The surface covered on the target, a bacterial IclR-ED domain-containing protein, consists of a largely polar loop and the helix that follows it, where hydrophobic side chains lie beside charged ones. The binder is a nanobody. All structures and binding outcomes described here are computational predictions, not measurements.

Target sequence: MRHIGNHLPAHCTAVGKVLLSQYSDEDIRQLYGEMPLEKMTVDSISTLPMLLAELREVRQQGYAIEQREANERAACIALPIFSSAGKMVAAFSVTVLAWEWESLAINDVLAVMKECRVLVQ

Starting nanobody: QLQLVESGGGLVQAGGSLRLSCTASGSASNMGWFRQGPGKEREFVAVINVNGGKTYYVDSVKGRFTISRDNAKNTLYLQMNSLKSEDTAVYYCAAERNSPSEGFDYWGKGTRVTVSS

Computed backbone of the complex, before any changes:
């Protein structure tokens, strides 16, 4: 699971970060090994320690943010979707233009996304 | 080609603070601090992205250390508060090229931090 969609590296996308967050640090280390991480932009996460730190934040806060890491003009917020048994079965995201990020009311966007998640679970 | 010079290391008592600086000879994308304690392998401490909007920390320093950068001066900082003996290490400044690349290619010579009890 190191690539998502059109061969985008999972560690560079908000959806990929959400999906990766379900695995332990040891599982992530085995998946990526000892090499530097593939970069799509100058802002991409580039090392496994950076990714592990990011995934811990994703697990703690329950969503992922990705700004300019996969595309220099885009920023994304992603949430997990859970089965009735509580297993993560998918992730979904909202994408905005990267230069609009600082004016974005992120907590309002998250609230709407969480409402949408309830409808599809 | 990119040169990195650290400063600000020294001897400090546990609970104290230090601020490390790293001046780069030019612009860089991701920049960060790594450290190597006595008898240990070098470990990630903190990284900050090009525009300063995103930071990454190892769990053991989160809440105590703050990474920042001033791109106009090509300078990276690490504010270290509530220092513990286990923070004793040589701290290295590291940087990536401005274009997409694999990993941190540029490293300083390091600055020594010693935390005494």

Numbering is sequential along each chain rather than by an antibody scheme, and residues belong to the binder unless marked as the target's.

Initially, framework residues F44, V47 and Y56 gather around target M50 on the helix, while K54, D59 and K62 form salt bridges with target E54, R56 and E57, respectively. The complementarity-determining regions (CDRs) meet the loop: S29 rests on target V42, N30 hydrogen-bonds to the backbone of target S44, and E96 engages target K39 and S46. Each design is compared with its parent, the best design so far.

## Design 1: N30S, V47L

With N30S in CDR1 and V47L in the framework, predicted affinity is far lower. The model finds no reliable pose, so the new contacts are unknown. Serine may be too short to reach the backbone of target S44, and leucine may fit against target M50 less well than valine.

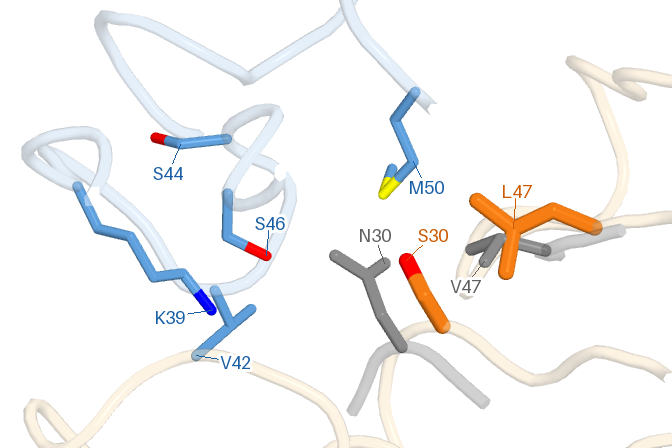
N30S and V47L near target S44 and M50, with old side chains gray, new ones orange and target residues blue. These views use one predicted model apiece and draw its polar contacts as dashes; the discussion ignores those that don't recur across predictions.

## Design 2: V50I, E102D

V50I in CDR2 and E102D in CDR3 leave predicted affinity about the same, and neither is kept. Isoleucine, like valine, only grazes target V42 and D43, while the shorter aspartate loosens the contact with target P36. These marginal contacts appear to tolerate conservative substitutions.

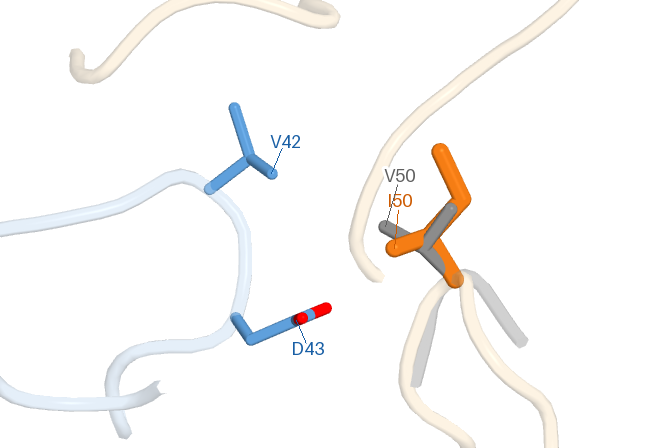
V50I beside target V42 and D43.

## Design 3: V47F, N98G

Combining V47F with N98G in CDR3 makes the nanobody far less likely to bind, by the model. No dependable complex emerges. Phenylalanine could crowd target M50, where valine sits in the parent. N98 only brushes target V42, but glycine could make CDR3 more flexible.

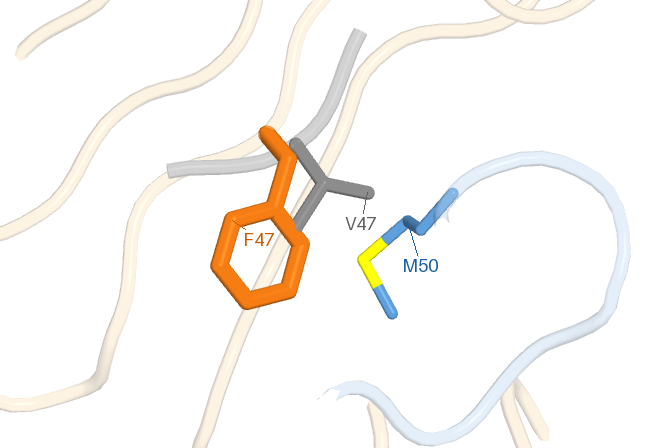
V47F beside target M50.

## Design 4: S99T, S101D

The CDR3 substitutions S99T and S101D are expected to help, and this design becomes the parent. Threonine keeps serine's faint contact with target V42. S101 lies at the edge of target K39, yet the aspartate replacing it has no stable partner. Longer-range attraction to that lysine is conceivable, but the contacts do not explain the gain.

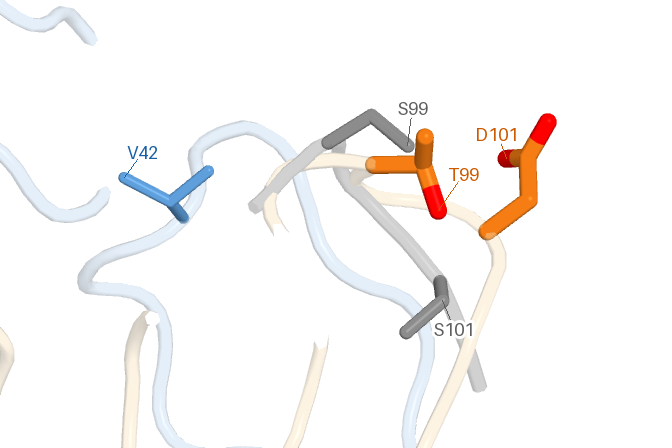
S99T and S101D with target V42.

## Design 5: V50I, F104Y

V50I together with F104Y in CDR3 is predicted to bind far more weakly. In the parent, V50 skims target D43 and F104 lies against target T47; the variant cannot be placed with confidence. Because V50I is tolerated in design 2, suspicion falls on the added tyrosine hydroxyl, although the backgrounds differ.

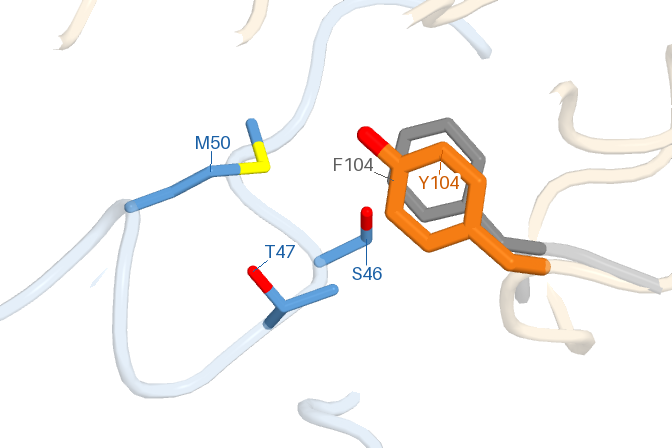
F104Y near target S46, T47 and M50.

## Design 6: V47I, T99L

V47I and T99L are expected to hurt greatly. Isoleucine still meets target M50, but F44 no longer does. Leucine gives up the light touch on target V42, and S29 and N30 lose their contacts with target V42 and S44. The larger side chains may shift the binder enough to disturb both helix and loop contacts.

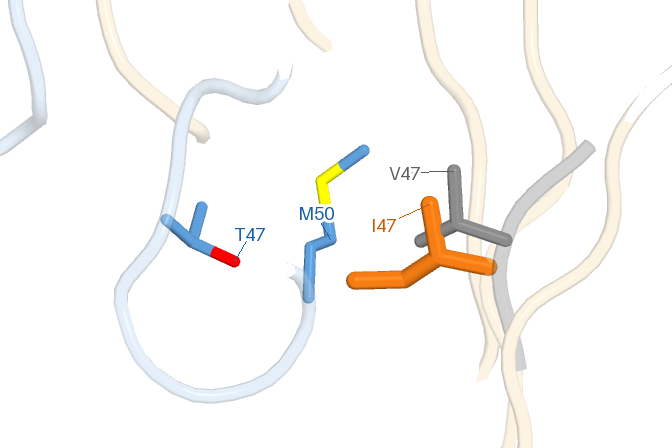
V47I near target T47 and M50.

## Design 7: S29Y, V50N

Predicted affinity falls sharply with S29Y in CDR1 and V50N in CDR2. The model settles on no clear pose. A tyrosine ring may not fit where the small S29 rests on target V42, while asparagine changes a hydrophobic position at the fringe of target D43 into a polar one.

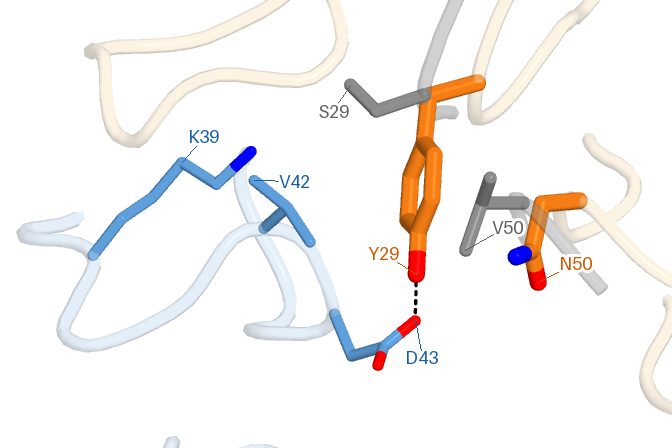
S29Y and V50N near target V42 and D43.

## Design 8: T99D, P100Q

With T99D and P100Q in CDR3, the nanobody is predicted to bind more weakly. Aspartate sits closer to the loop than threonine, against target T41 and V42, but glutamine loses proline's contact with target T41, and F44 leaves target M50. Losing proline's rigidity, or placing a charge against uncharged residues, may outweigh the new packing.

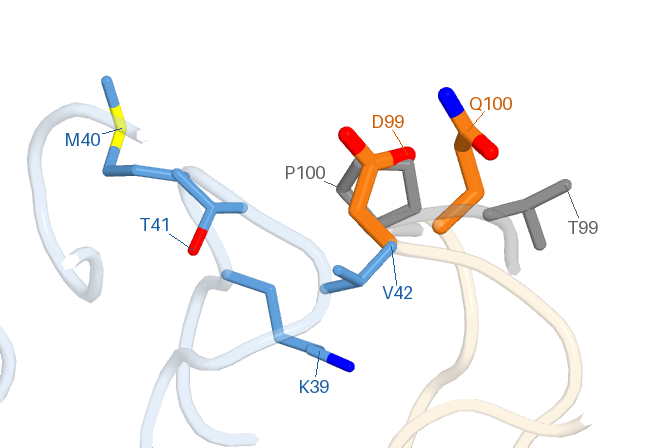
T99D and P100Q near target T41 and V42.

## Design 9: G52S, E102D

With G52S in CDR2 and E102D, predicted affinity is higher, and both are carried forward. Serine just reaches target Q67, whereas position 102 loses a faint contact with target K39. The clearer changes lie elsewhere: N49 packs against target D43, N51 hydrogen-bonds to it, and S29 bonds to the backbone of target V42, although N30 releases target S44. Since E102D brings no gain in design 2, serine may be steadying CDR2, but it is not tested alone.

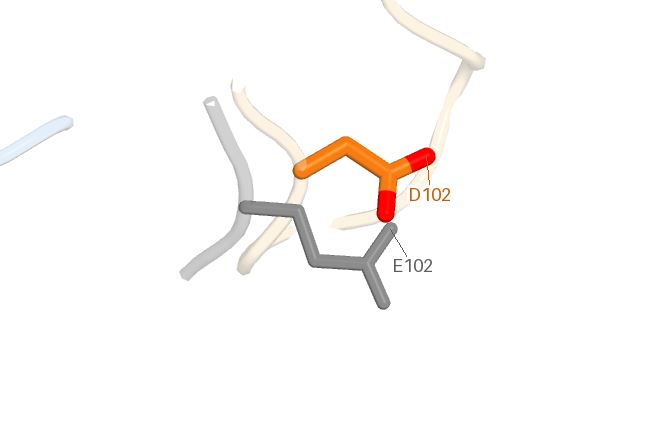
E102D, with no target residue close enough to be drawn.

## Design 10: K54R, T99S

K54R in CDR2 and the reversion T99S make little difference to predicted binding, so the parent stands. Arginine preserves the salt bridge with target E54 and adds packing against target I65 and Q67, but it also approaches the positive target K17, which may cancel the benefit. Serine only brushes target K39 and V42.

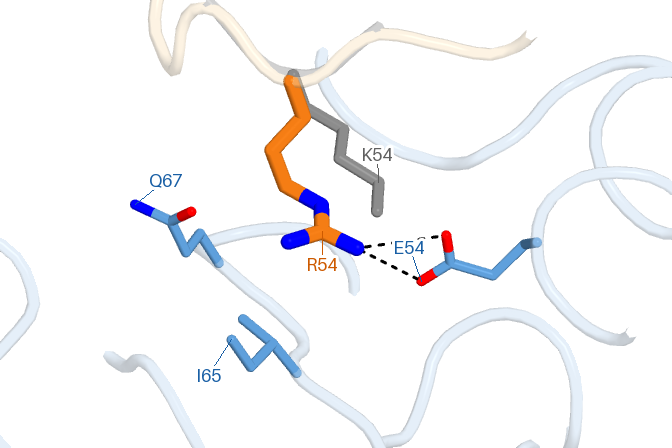
K54R with target E54, I65 and Q67.

## Design 11: N49H, K54R

Pairing N49H with K54R, both in CDR2, leaves predicted affinity essentially unchanged, and the parent is retained. Histidine bonds to the backbone of target D43 and extends to target I45 and M50. Arginine bridges target E54 and E69, again close to target K17. N30, N51 and S52 gain hydrogen bonds to the loop, but S29 loses target V42 and Y56 loses target E54. The interface seems rearranged without net benefit.

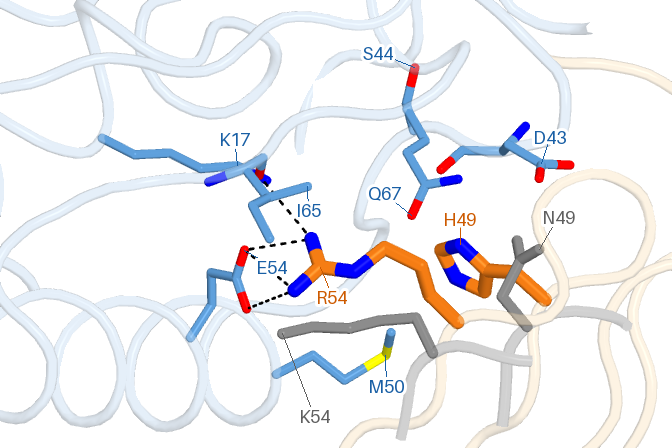
K54R and N49H with target K17, D43, M50 and E54.

## Design 12: A28T, S52I

The design carrying A28T in CDR1 and S52I in CDR2 is predicted to bind more tightly and becomes the parent. Where serine scarcely reaches target Q67, isoleucine lies against target R68, whose aliphatic stem can suit a hydrophobic partner. N30 regains target S44 and Y57 forms a backbone hydrogen bond to target R56, though K62 now nears that like charge. Position 28 makes no lasting contact in either form, so isoleucine is the likelier, but unproven, contributor.

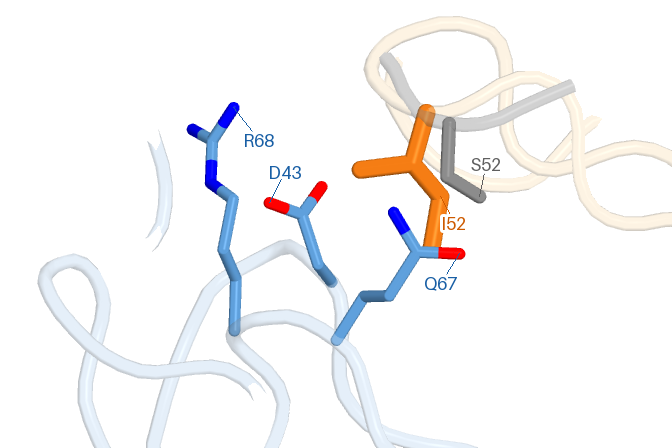
S52I near target D43, Q67 and R68.

## Design 13: V47E, G103Y

V47E with G103Y in CDR3 gives much lower predicted affinity. Tyrosine packs against target P36 and K39, where glycine hardly meets the loop. Glutamate, however, places a charge against the hydrophobic target M50, which F44 loses, and Y57 releases target R56. Partly burying a carboxylate is a plausible cost, though the tyrosine may also distort CDR3.

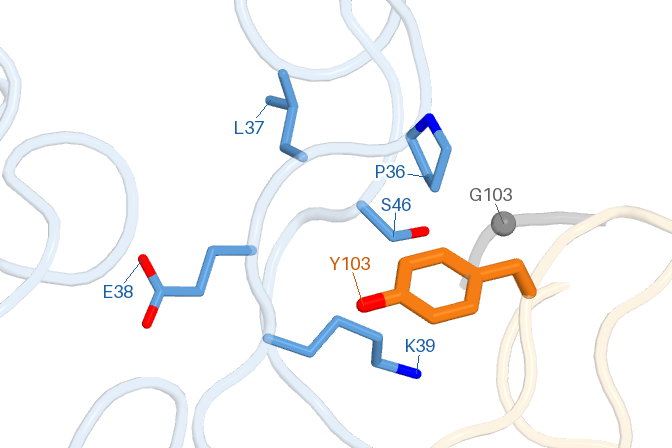
G103Y near target P36, K39 and S46.

## Design 14: V47F, G103L

By the model, V47F and G103L make binding far less likely. Phenylalanine stays on target M50, leucine reaches target P36 and K39, and Y56 adds target A53, while Y57 loses its bond to target R56. The extra bulk may change how the binder sits, and either substitution could be responsible.

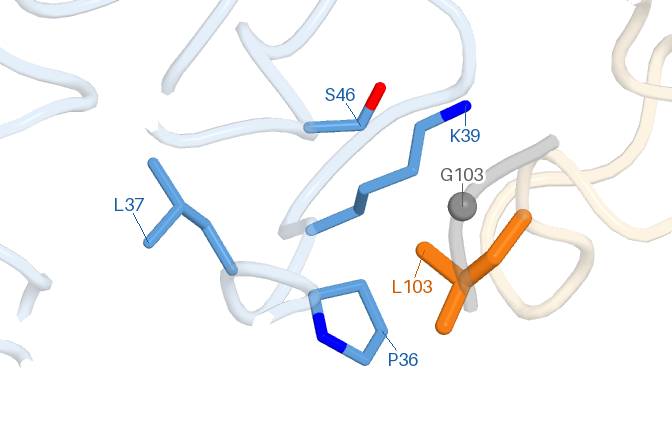
G103L near target P36, K39 and S46.

## Design 15: N30S, E96R

N30S and the CDR3 substitution E96R are expected to hurt severely. Serine loses the bond to target S44. Arginine finds backbone partners at target T41, V42 and S44, but gives up glutamate's bond to target S46 and replaces the salt bridge to target K39 with a like-charge pairing. S29 and N49 also lose contacts. The new hydrogen bonds apparently cannot make up for these changes.

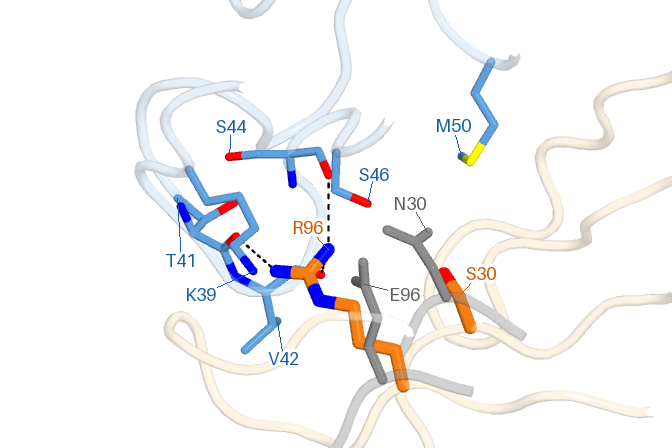
E96R and N30S with target K39, S44 and S46.

## Design 16: I52F, T99S

Predicted affinity is lower with I52F and T99S. Phenylalanine keeps target R68 and spreads onto target D43 and Q67, but N49 loses its packing against target D43 and Y57 its bond to target R56. Serine, like threonine, stays at the margin of the loop. As T99S is tolerated in design 10, the ring may be unsettling neighbouring contacts.

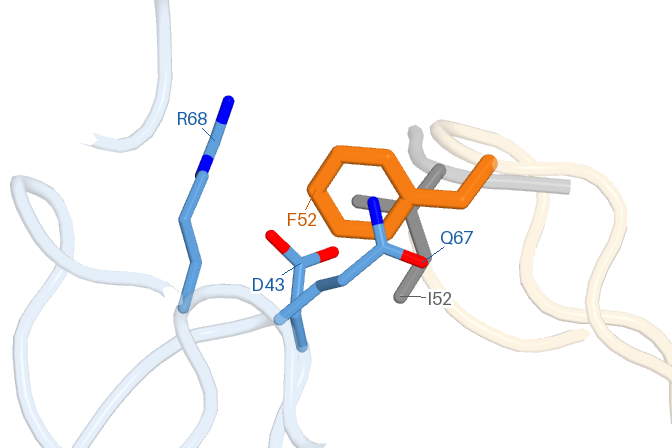
I52F near target D43, Q67 and R68.

## Design 17: D102G, F104Y

D102G and F104Y, both in CDR3, weaken predicted binding. Glycine, like aspartate, makes only glancing contact around target P36. Tyrosine keeps target T47 but loses target M50, as does F44. Together with design 5, this suggests that a hydroxyl suits this hydrophobic junction poorly, although neither design isolates it.

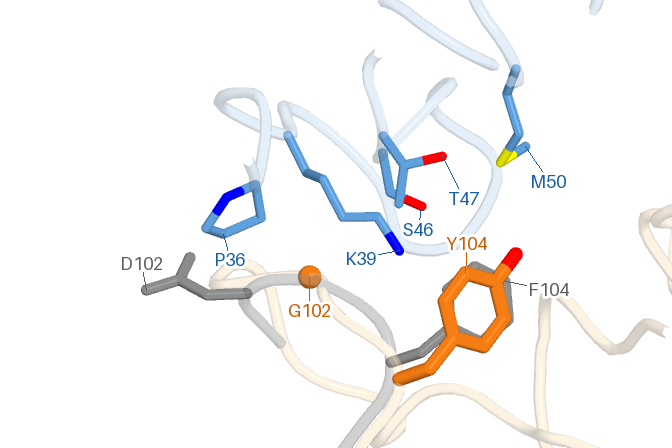
F104Y and D102G near target P36, T47 and M50.

## Design 18: N49E, Y56R

The nanobody with N49E and the framework substitution Y56R is predicted to bind far more weakly. No trustworthy pose remains. Glutamate would bring a negative charge to target D43, with which asparagine hydrogen-bonds. Arginine removes the aromatic ring covering target I45, M50 and E54. Either could account for the loss.

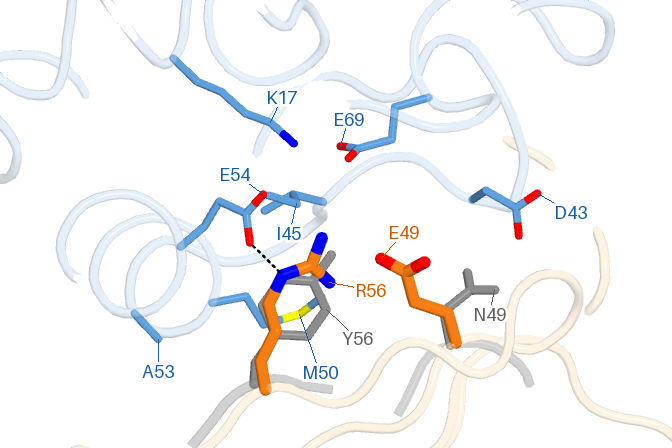
Y56R and N49E near target D43, I45, M50 and E54.

## Design 19: N30R, I52F

N30R with I52F lowers predicted affinity greatly. Arginine retains the backbone bond to target S44 and reaches target D43, S46 and M50, but comes close to the positive target K39. Phenylalanine trades target R68 for target D43 and Q67, while S29 loses its hydrogen bond and N49 its packing. As in design 15, repulsion from the lysine may contribute.

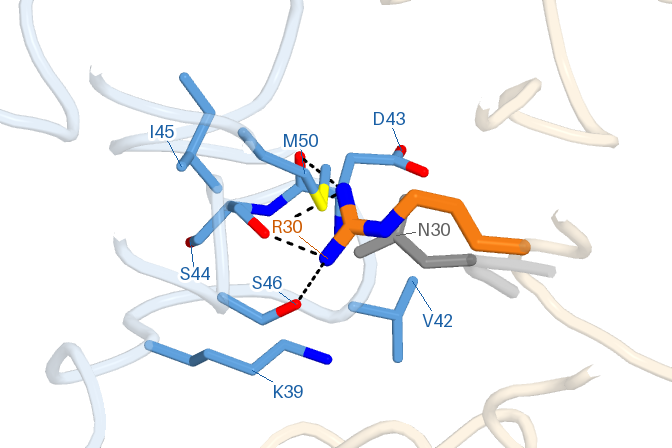
N30R with target K39, D43, S44 and S46.

## The resulting interface

Design 12 is the best overall, with a confidently modelled interface and far higher predicted affinity than the starting nanobody. It carries A28T, G52I (by way of serine), S99T, S101D and E102D.

Final sequence: QLQLVESGGGLVQAGGSLRLSCTASGSTSNMGWFRQGPGKEREFVAVINVNIGKTYYVDSVKGRFTISRDNAKNTLYLQMNSLKSEDTAVYYCAAERNTPDDGFDYWGKGTRVTVSS

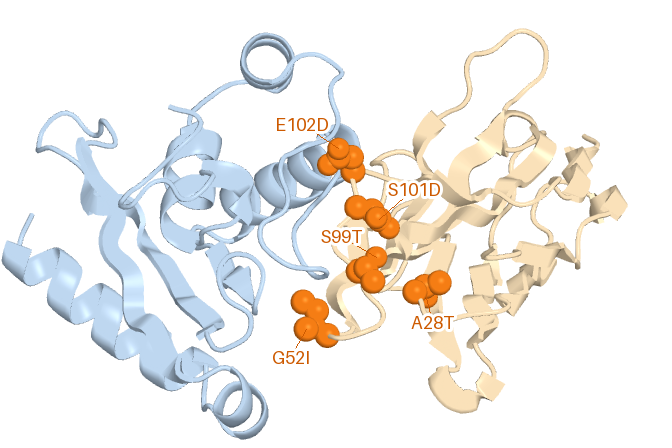
The final complex, with the target pale blue, the binder pale orange and side chains that differ from the start as orange spheres.

On the helix, the predictions favor a closely fitted hydrophobic group of F44, V47, Y56 and F104 around target M50, flanked by K54, D59 and K62 opposite target E54, R56 and E57. On the loop, they favor compact polar side chains: S29 and N30 for the target backbone, N49 and N51 for target D43, and the acidic E96 for target K39 and S46. P100 rests on target V42, and at position 52 isoleucine against target R68 fares better than serine or phenylalanine.

Because the substitutions come in pairs, these preferences remain inferences. The predictions nonetheless argue against a larger or charged residue at position 47, tyrosine at 104, and positive charge near target K39, with bulk at 29 or 103 also suspect. They favor modest additions at the edge of the site that leave the packing around target M50 intact.